The starting design is an antibody Fv modelled against a type II toxin-antitoxin RelE/ParE family toxin from Streptomyces, possibly a single domain of it. Every structure and reported effect here comes from computational prediction rather than measurement.

Target: MTMRIAYTPAADAELRGLTPERRKEFDRDMAVLARAPYGCGSSPVRGERDRRDATVANIAFITYLVSEAVLTVTVVKAVRLP

Starting design: VH: QVQLQESGPGLVAPSQSLSITCTVSGFSLTRYIVNWVRQPPGKGLEWLGMIRSDGDTGYNSALKSRLSISKDNSKSQVFLKMNSLHTDDTARYYCARRSTRGMGYWGQGTTLTVSS VL: DIVLTQSPASLSASVGETVTITCRASGNIDGGLAWYQQKQGKSPQLLVYSAEFLADGVPSRFSGSGSGTQYSLKINSLQPEDFGSYYCQHSDDDTRTFGGGTKLEIK

Predicted starting complex, target first:
């Protein structure tokens, strides 16, 4: 099951700080995450199954929401890693 | 580069407590999940628990009553404590860093022997 | 909790052969499965994440596949360095579970 990926304006703003090369790698791993959004690299936030934290490709720490009803992963927070 | 290293007591008597430290370098504990995994001699891998970037923890349900994981972000250390040890707790104990790709970086592990 | 059942528990094969190891989940895990290799006396190493993607540095003779409850790791043209133990793993909110392992031995 593959979900669409959406970014809030705040997450977009942070991710614009990535170089083109690192953004390409981040996008590739986000596509992998969207295939298994509850998968091995993420964990729930405060016991909420559909609100998750993950470190993506050693590039950014993100918080995202999973909606099975509309098949969408929404990145609501991103922090670039050094 | 990214490194994890476990250190612990080596030998402990039954009914006592275990304390193992995972010292990390090359990454921040505020951005990554660290897992604890053990392996009894000649047996498979058993997940023990994890500590998330924000400090929240999760534990193997079968061991939950005896486990405690904590960390000190400023010292780059993660701590595993296990109470009421049995001989069955004899194993090699690993810490590992997790990302969306799984546990990509592991320590070398430290052996705990629980024996009289 | 999800239980992962690996088969076979052990397997003997010769260099150059192709082998397949399977991992069956007790419930749908939607591709949330990783494969780890452990050589004798060493720490585990990540091979495959999210069912089908190779970790960095893993040779292309390894491949993962599967969906739902059924997953496989295939090793084409076995090399001497491929012998060891293989574990599948899944995680969710409550537990993170390893399969029982498959020991791959030289014939």
């Amino acid at each position: 099951m593959t979900m669409r990926i959406a970014y809030t304006p705040a997450a977009d703003a942070e991710l614009r700080g990535l170089t083109p090369e690192r953004r390409k790698e981040f996008d590739r791993d986000m596509a992998v995450l969207a295939r298994a959004p509850y998968g091995c690299g993420s964990s729930p936030v405060r016991g909420e199954r559909d609100r998750r934290d993950a470190t993506v490709a050693n590039i950014a720490f993100i918080t995202y929401l999973v909606s099975e009803a509309v098949l969408t992963v929404t990145v609501v927070k991103a922090v670039r890693l050094p | 580069q990214v490194q994890l290293q476990e250190s612990g007591p080596g030998l402990v008597a039954p009914s006592q407590s275990l304390s193992i430290t995972c010292t990390v370098s090359g990454f921040s504990l505020t951005r990554y999940i660290v897992n604890w995994v053990r392996q009894p001699p000649g047996k498979g891998l058993e997940w023990l628990g994890m500590i998330r970037s924000d400090g929240d923890t999760g534990y193997n349900s079968a061991l939950k009553s005896r486990l405690s994981i904590s960390k000190d972000n400023s010292k780059s250390q993660v701590f595993l404590k296990m109470n009421s040890l049995h001989t069955d707790d004899t194993a090699r104990y690993y810490c590992a860093r997790r990302s969306t790709r799984g546990m990509g970086y592991w320590g070398q592990g430290t052996t705990l022997t629980v024996s009289s | 909790d999800i239980v992962l059942t690996q088969s076979p528990a052990s397997l003997s094969a010769s260099v150059g052969e192709t082998v397949t190891i399977t991992c069956r989940a007790s419930g749908n895990i939607d591709g949330g499965l990783a494969w780890y290799q452990q050589k004798q006396g060493k720490s585990p190493q990540l091979l495959v994440y999210s069912a089908e993607f190779l970790a960095d540095g893993v040779p292309s003779r390894f491949s993962g596949s599967g969906s739902g409850t059924q997953y496989s790791l295939k090793i084409n043209s076995l090399q001497p360095e491929d012998f060891g133990s293989y574990y599948c793993q899944h995680s969710d909110d409550d537990t993170r579970t390893f399969g029982g392992g498959t020991k791959l031995e030289i014939k």

Numbering runs sequentially along each chain. Heavy Arg31 and Tyr32 cover a patch formed by target Thr55, Phe61, Val79 and Leu81. In CDR-H3, heavy Thr100 pairs backbone to backbone with target Thr55, and heavy Arg101 forms salt bridges with Glu25 and Asp29 on a target helix. Light CDR-L2 meets the helix at target Val32 and Arg35, while light Asp93 touches target Pro44 and pairs with target Arg52. This is the first working design.

In the heavy p.Arg52Lys candidate, the predicted interaction with the target is greatly strengthened. The CDR-H2 arginine lies against target Ser43 and forms a salt bridge with target Asp53. Lysine keeps only the Ser43 contact, and heavy Arg98 also leaves target Gly41. These losses do not explain the gain, though a slimmer cation may fit more easily. The edit enters the working design.

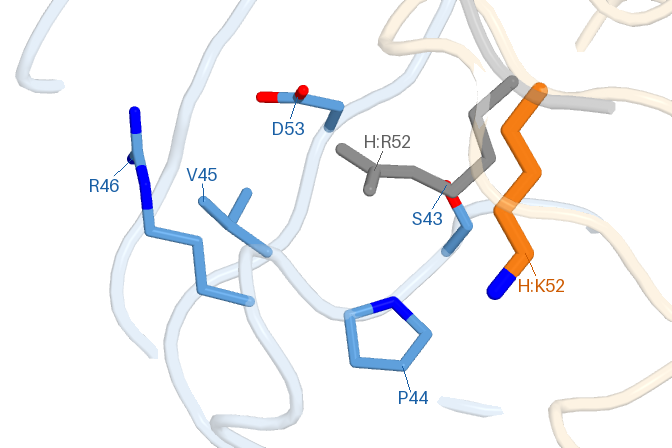
Heavy p.Arg52Lys near target Ser43, Pro44 and Asp53, with the old side chain gray, the new one orange and target residues blue. The close-ups each come from a single predicted structure, whose polar contacts are dashed; some don't hold up in repeat predictions, and the text doesn't count them.

Judged against the working design, light p.Ser91His confers essentially no change in predicted binding. The CDR-L3 serine only grazes target Gly39 and Gly41, whereas the larger histidine rests on target Cys40. That contact appears to add little, and serine stays.

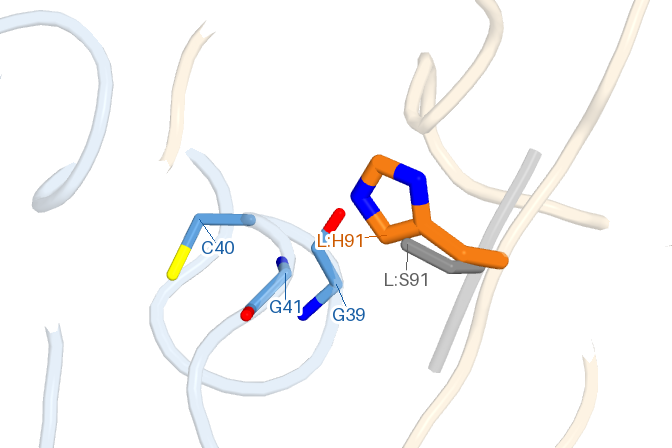
Light p.Ser91His beside target Gly39, Cys40 and Gly41.

The computed verdict on heavy p.Arg31Met + light p.Asp93Asn is a setback. In CDR-H1, methionine reproduces the arginine's backbone hydrogen bond to target Thr55 and its packing against target Phe61, Val79 and Leu81. The neutral asparagine in CDR-L3 loses the salt bridge to target Arg52 and merely brushes target Ser42 and Pro44. The lost charge pair is the likelier cause, but the edits are not tested separately. Both are dropped.

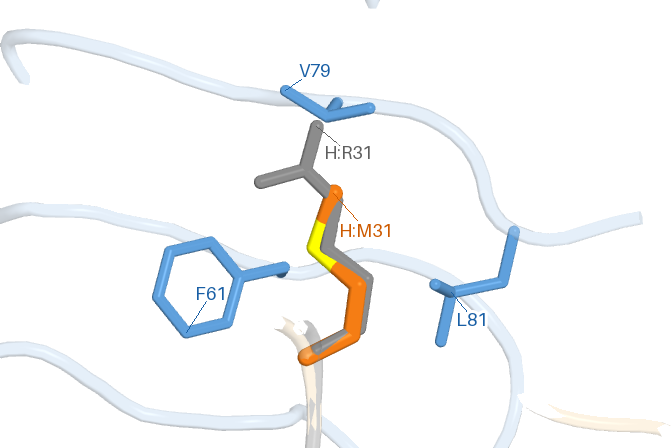
Heavy p.Arg31Met with target Phe61, Val79 and Leu81.

With light p.Phe53Tyr, the modelled interaction is preserved. Either ring sits against target Val32 from CDR-L2, and the tyrosine hydroxyl adds a hydrogen bond to target Arg35. Such a bond may do little more than replace one with water. Phenylalanine remains.

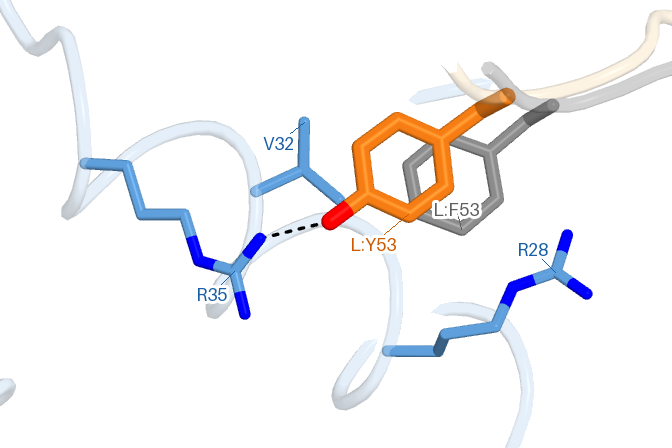
Light p.Phe53Tyr near target Arg28, Val32 and Arg35.

Relative to the working design, light p.Ser91Asp leaves predicted binding about the same. Aspartate gives up the serine's faint contacts with target Gly39 and Gly41 and finds no stable partner, while heavy Thr100 picks up target Cys40. With serine, histidine and aspartate performing alike, this position seems peripheral. The edit is not kept.

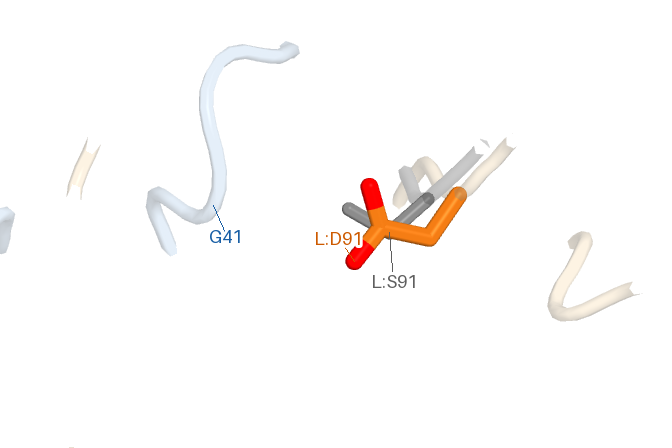
Light p.Ser91Asp beside target Gly41.

For heavy p.Arg31Ser + heavy p.Arg101Ala, the prediction is a large setback. No reliable pose emerges, so new contacts cannot be read. Serine is probably too short to cover target Phe61, Val79 and Leu81, and alanine cannot form the salt bridges with target Glu25 and Asp29. Losing two anchors is a plausible explanation, although their shares are unknown. Both arginines stay.

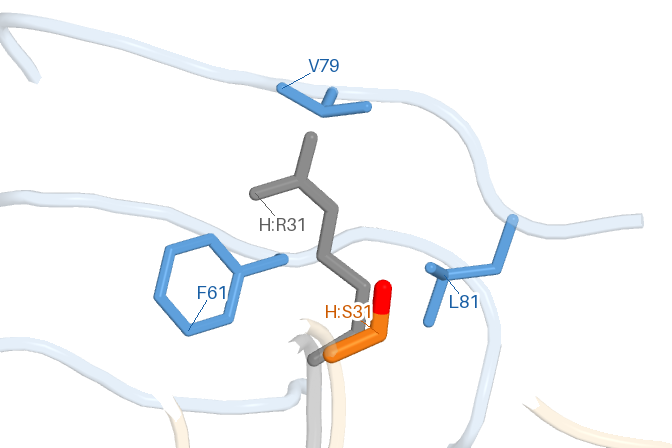
Heavy p.Arg31Ser by target Phe61, Val79 and Leu81, with the variant laid onto the earlier design's pose.

In the light p.Asp94Tyr candidate, the predicted interaction is strengthened. The CDR-L3 aspartate has no lasting contact with the target, whereas tyrosine lies against target Pro44. Aromatic rings pack well on proline, but removing an unpaired negative charge could also account for the gain. The working design takes this edit.

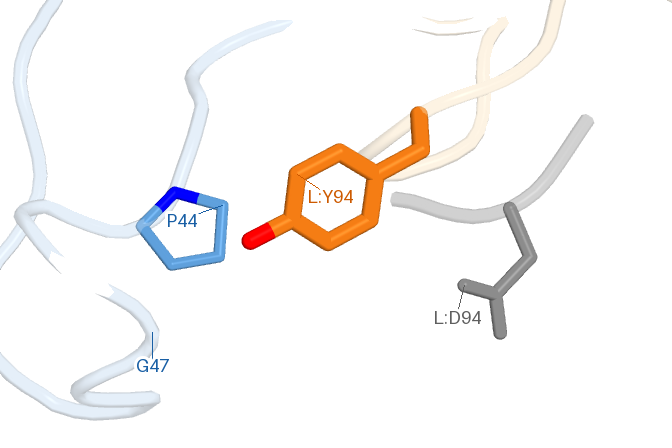
Light p.Asp94Tyr near target Pro44 and Gly47, with the old binder laid onto the new pose.

Against the updated working design, heavy p.Arg31His confers no appreciable change in expected binding. Histidine retains the backbone hydrogen bond to target Thr55 and the packing on target Phe61 and Leu81. It loses target Val79 but also removes a full positive charge from beside target Lys77, and these effects may offset each other. The site appears to use bulk more than charge. Arginine is retained.

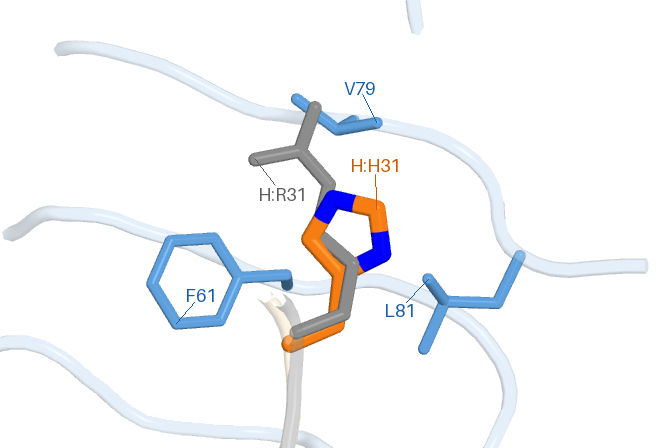
Heavy p.Arg31His with target Phe61, Val79 and Leu81.

The computed result for heavy p.Ile33Phe + heavy p.Ser99Thr is an improvement. In CDR-H1, isoleucine only skims target Gly41 and Ser43, while phenylalanine settles against target Ser43 and Asp53. In CDR-H3, threonine keeps the serine's contact with target Thr55 and, with its extra methyl group, also reaches target Ala57. Elsewhere, heavy Arg97 loses its hydrogen bond to target Asn58, and light Asp56 no longer sits near the like-charged target Glu25. Closer packing may contribute, but neither edit can be credited alone. Both are carried forward.

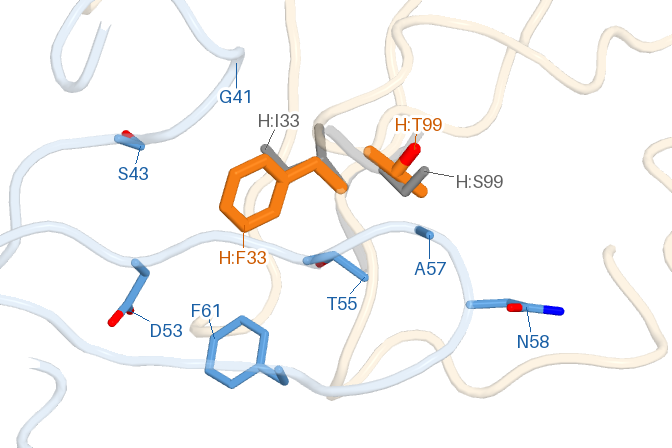
Heavy p.Ile33Phe + heavy p.Ser99Thr among target Ser43, Asp53, Thr55 and Ala57.

With heavy p.Arg101Lys + light p.Gly32Arg, the modelled interaction is greatly weakened. Lysine keeps the salt bridges to target Glu25 and Asp29 and the contact with target Ala57. The new CDR-L1 arginine presses on target Gly39, which glycine hardly reaches. Heavy Thr100 loses a hydrogen bond to the target Thr55 backbone, and light Asp56 again approaches target Glu25. These changes seem small for such a drop. Altered salt-bridge geometry or crowding in CDR-L1 could be responsible, and neither edit is kept.

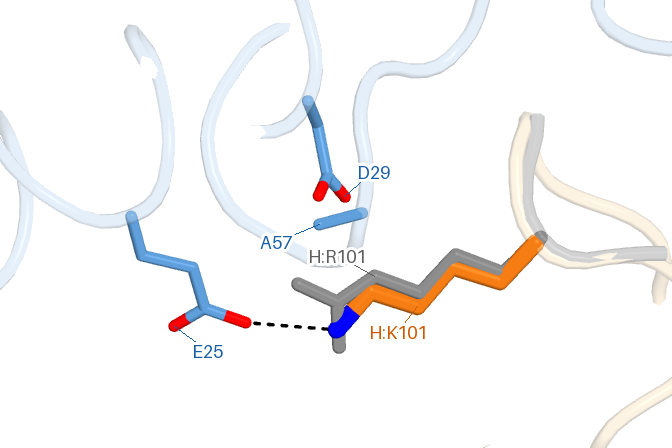
Heavy p.Arg101Lys with target Glu25, Asp29 and Ala57.

Compared with the working design, heavy p.Phe33Tyr makes no real difference to predicted binding. The ring stays on target Ser43, and packing against target Asp53 gives way to hydrogen bonds with its side chain and backbone. Heavy Lys52 trades a hydrogen bond to target Ser43 for a salt bridge with target Asp53, and light Asp93 gains a backbone hydrogen bond to target Ser43. The new bonds may only repay the cost of shedding water. Phenylalanine stays.

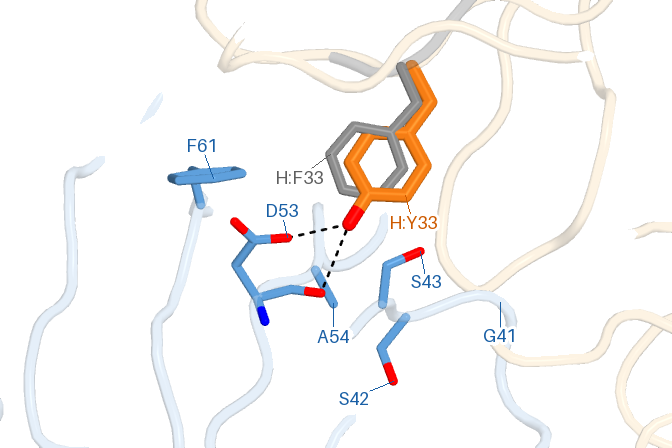
Heavy p.Phe33Tyr near target Ser43, Asp53 and Ala54.

The prediction for light p.Tyr94His is a neutral change. Histidine loses the tyrosine's contact with target Pro44 and makes no consistent replacement. Since this costs nothing evident, the earlier gain here may owe more to removing aspartate than to packing on proline. Tyrosine remains in the working design.

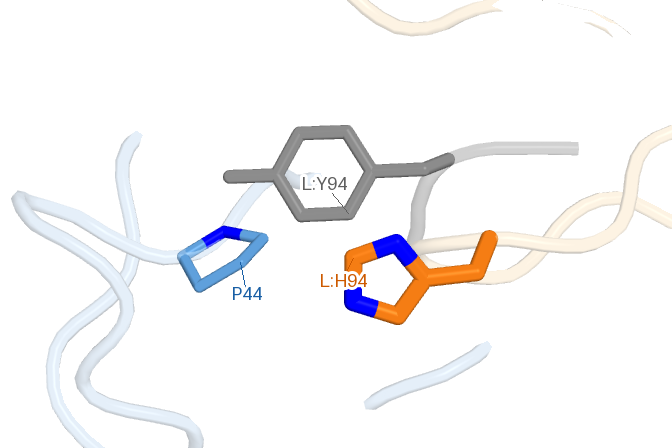
Light p.Tyr94His beside target Pro44.

In the heavy p.Thr99Leu candidate, the predicted interaction is much weaker. Threonine fits against target Thr55 and Ala57, but leucine holds no stable contact and the antibody shifts. Heavy Arg31 leaves target Val79, heavy Tyr32 leaves target Leu81, and heavy Phe33 leaves target Asp53. New contacts from heavy Arg98 to target Cys40 and Gly41, and from heavy Arg101 to target Leu33, do not compensate. Leucine is probably too large for the space, and the edit is dropped.

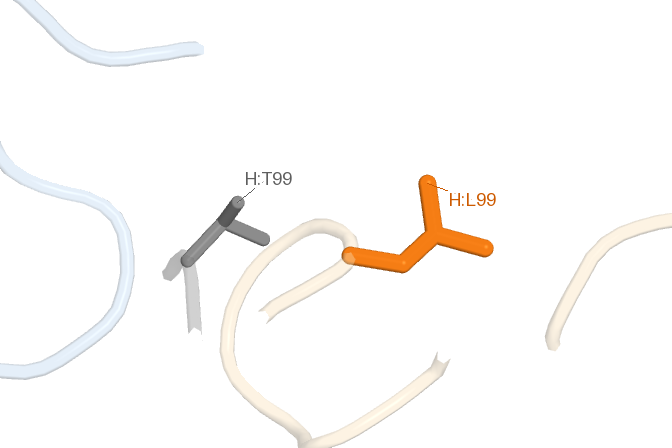
Heavy p.Thr99Leu, with the old binder laid onto the new pose.

Set against the working design, heavy p.Thr99His confers sharply diminished predicted binding. Histidine also loses the threonine's contacts with target Thr55 and Ala57, and the pose moves. Heavy Arg31 gives up its backbone hydrogen bond to target Thr55 and its packing on target Phe61 and Val79. A polar ring and an aliphatic chain both displace the antibody, which suggests a size limit. Threonine stays.

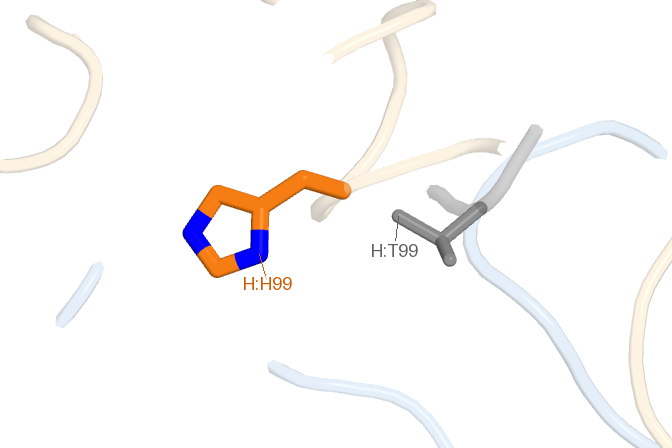
Heavy p.Thr99His, with the old binder laid onto the new pose.

The computed outcome for heavy p.Phe33Asn is neutral. Asparagine gives up the ring's packing on target Ser43 and Asp53 without settling on another partner, while light Tyr94 gains a hydrogen bond to the target Pro44 backbone. An aromatic ring therefore seems dispensable here. This hints that heavy Thr99 matters in the earlier paired gain, though removing isoleucine could also have helped. The edit is not kept.

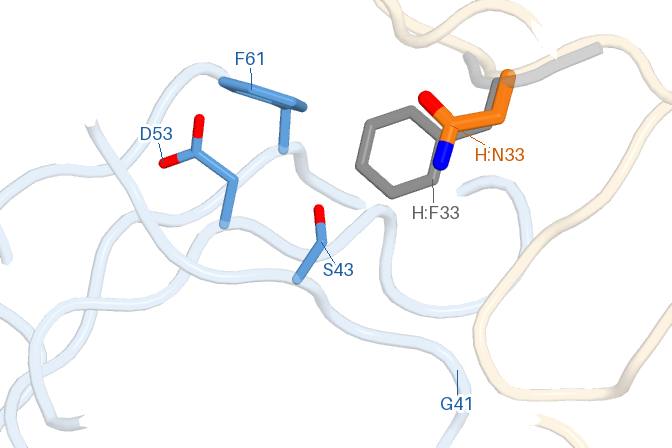
Heavy p.Phe33Asn near target Gly41, Ser43, Asp53 and Phe61.

The best design overall carries heavy p.Ile33Phe + heavy p.Arg52Lys + heavy p.Ser99Thr + light p.Asp94Tyr. It is predicted to bind far better than the starting design, with a confidently modelled interface.

Final design: VH: QVQLQESGPGLVAPSQSLSITCTVSGFSLTRYFVNWVRQPPGKGLEWLGMIKSDGDTGYNSALKSRLSISKDNSKSQVFLKMNSLHTDDTARYYCARRTTRGMGYWGQGTTLTVSS VL: DIVLTQSPASLSASVGETVTITCRASGNIDGGLAWYQQKQGKSPQLLVYSAEFLADGVPSRFSGSGSGTQYSLKINSLQPEDFGSYYCQHSDDYTRTFGGGTKLEIK

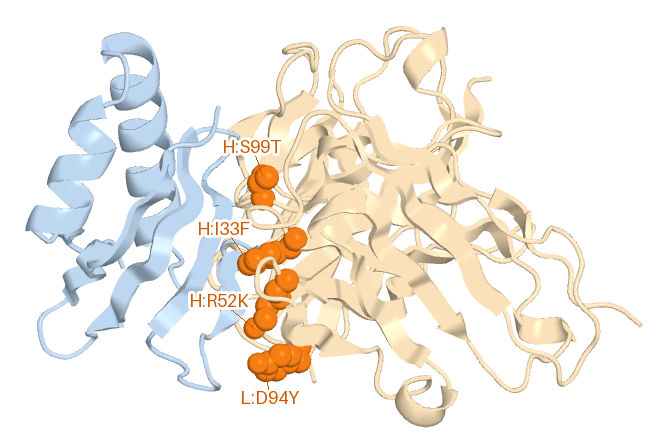
The final complex, with the target pale blue, the binder pale orange and side chains that differ from the start as orange spheres.

The predictions favor a close fit along target Thr55 to Ala57, with heavy Thr100 hydrogen bonding to the backbone and a small residue such as threonine at heavy 99. Heavy 31 appears to need enough bulk to cover target Phe61 and Leu81, supported by heavy Tyr32. At heavy 52, lysine is strongly favored over arginine, and in the final model it hydrogen bonds to target Ser43 and the Pro44 backbone.

The models also support keeping heavy Arg101 opposite target Glu25 and Asp29, and light Asp93 opposite target Arg52, although both are edited only alongside other changes. Light Glu52, never varied, pairs with target Arg35, and either phenylalanine or tyrosine at light 53 covers target Val32. Light 94 does better with tyrosine or histidine than with aspartate. Heavy 33 and light 91 tolerate varied side chains, and extra hydrogen bonds from heavy 33 or light 53 bring no predicted gain. The changes to avoid are bulk at heavy 99, shortening heavy Arg31 and Arg101 together, and combining lysine at heavy 101 with arginine at light 32.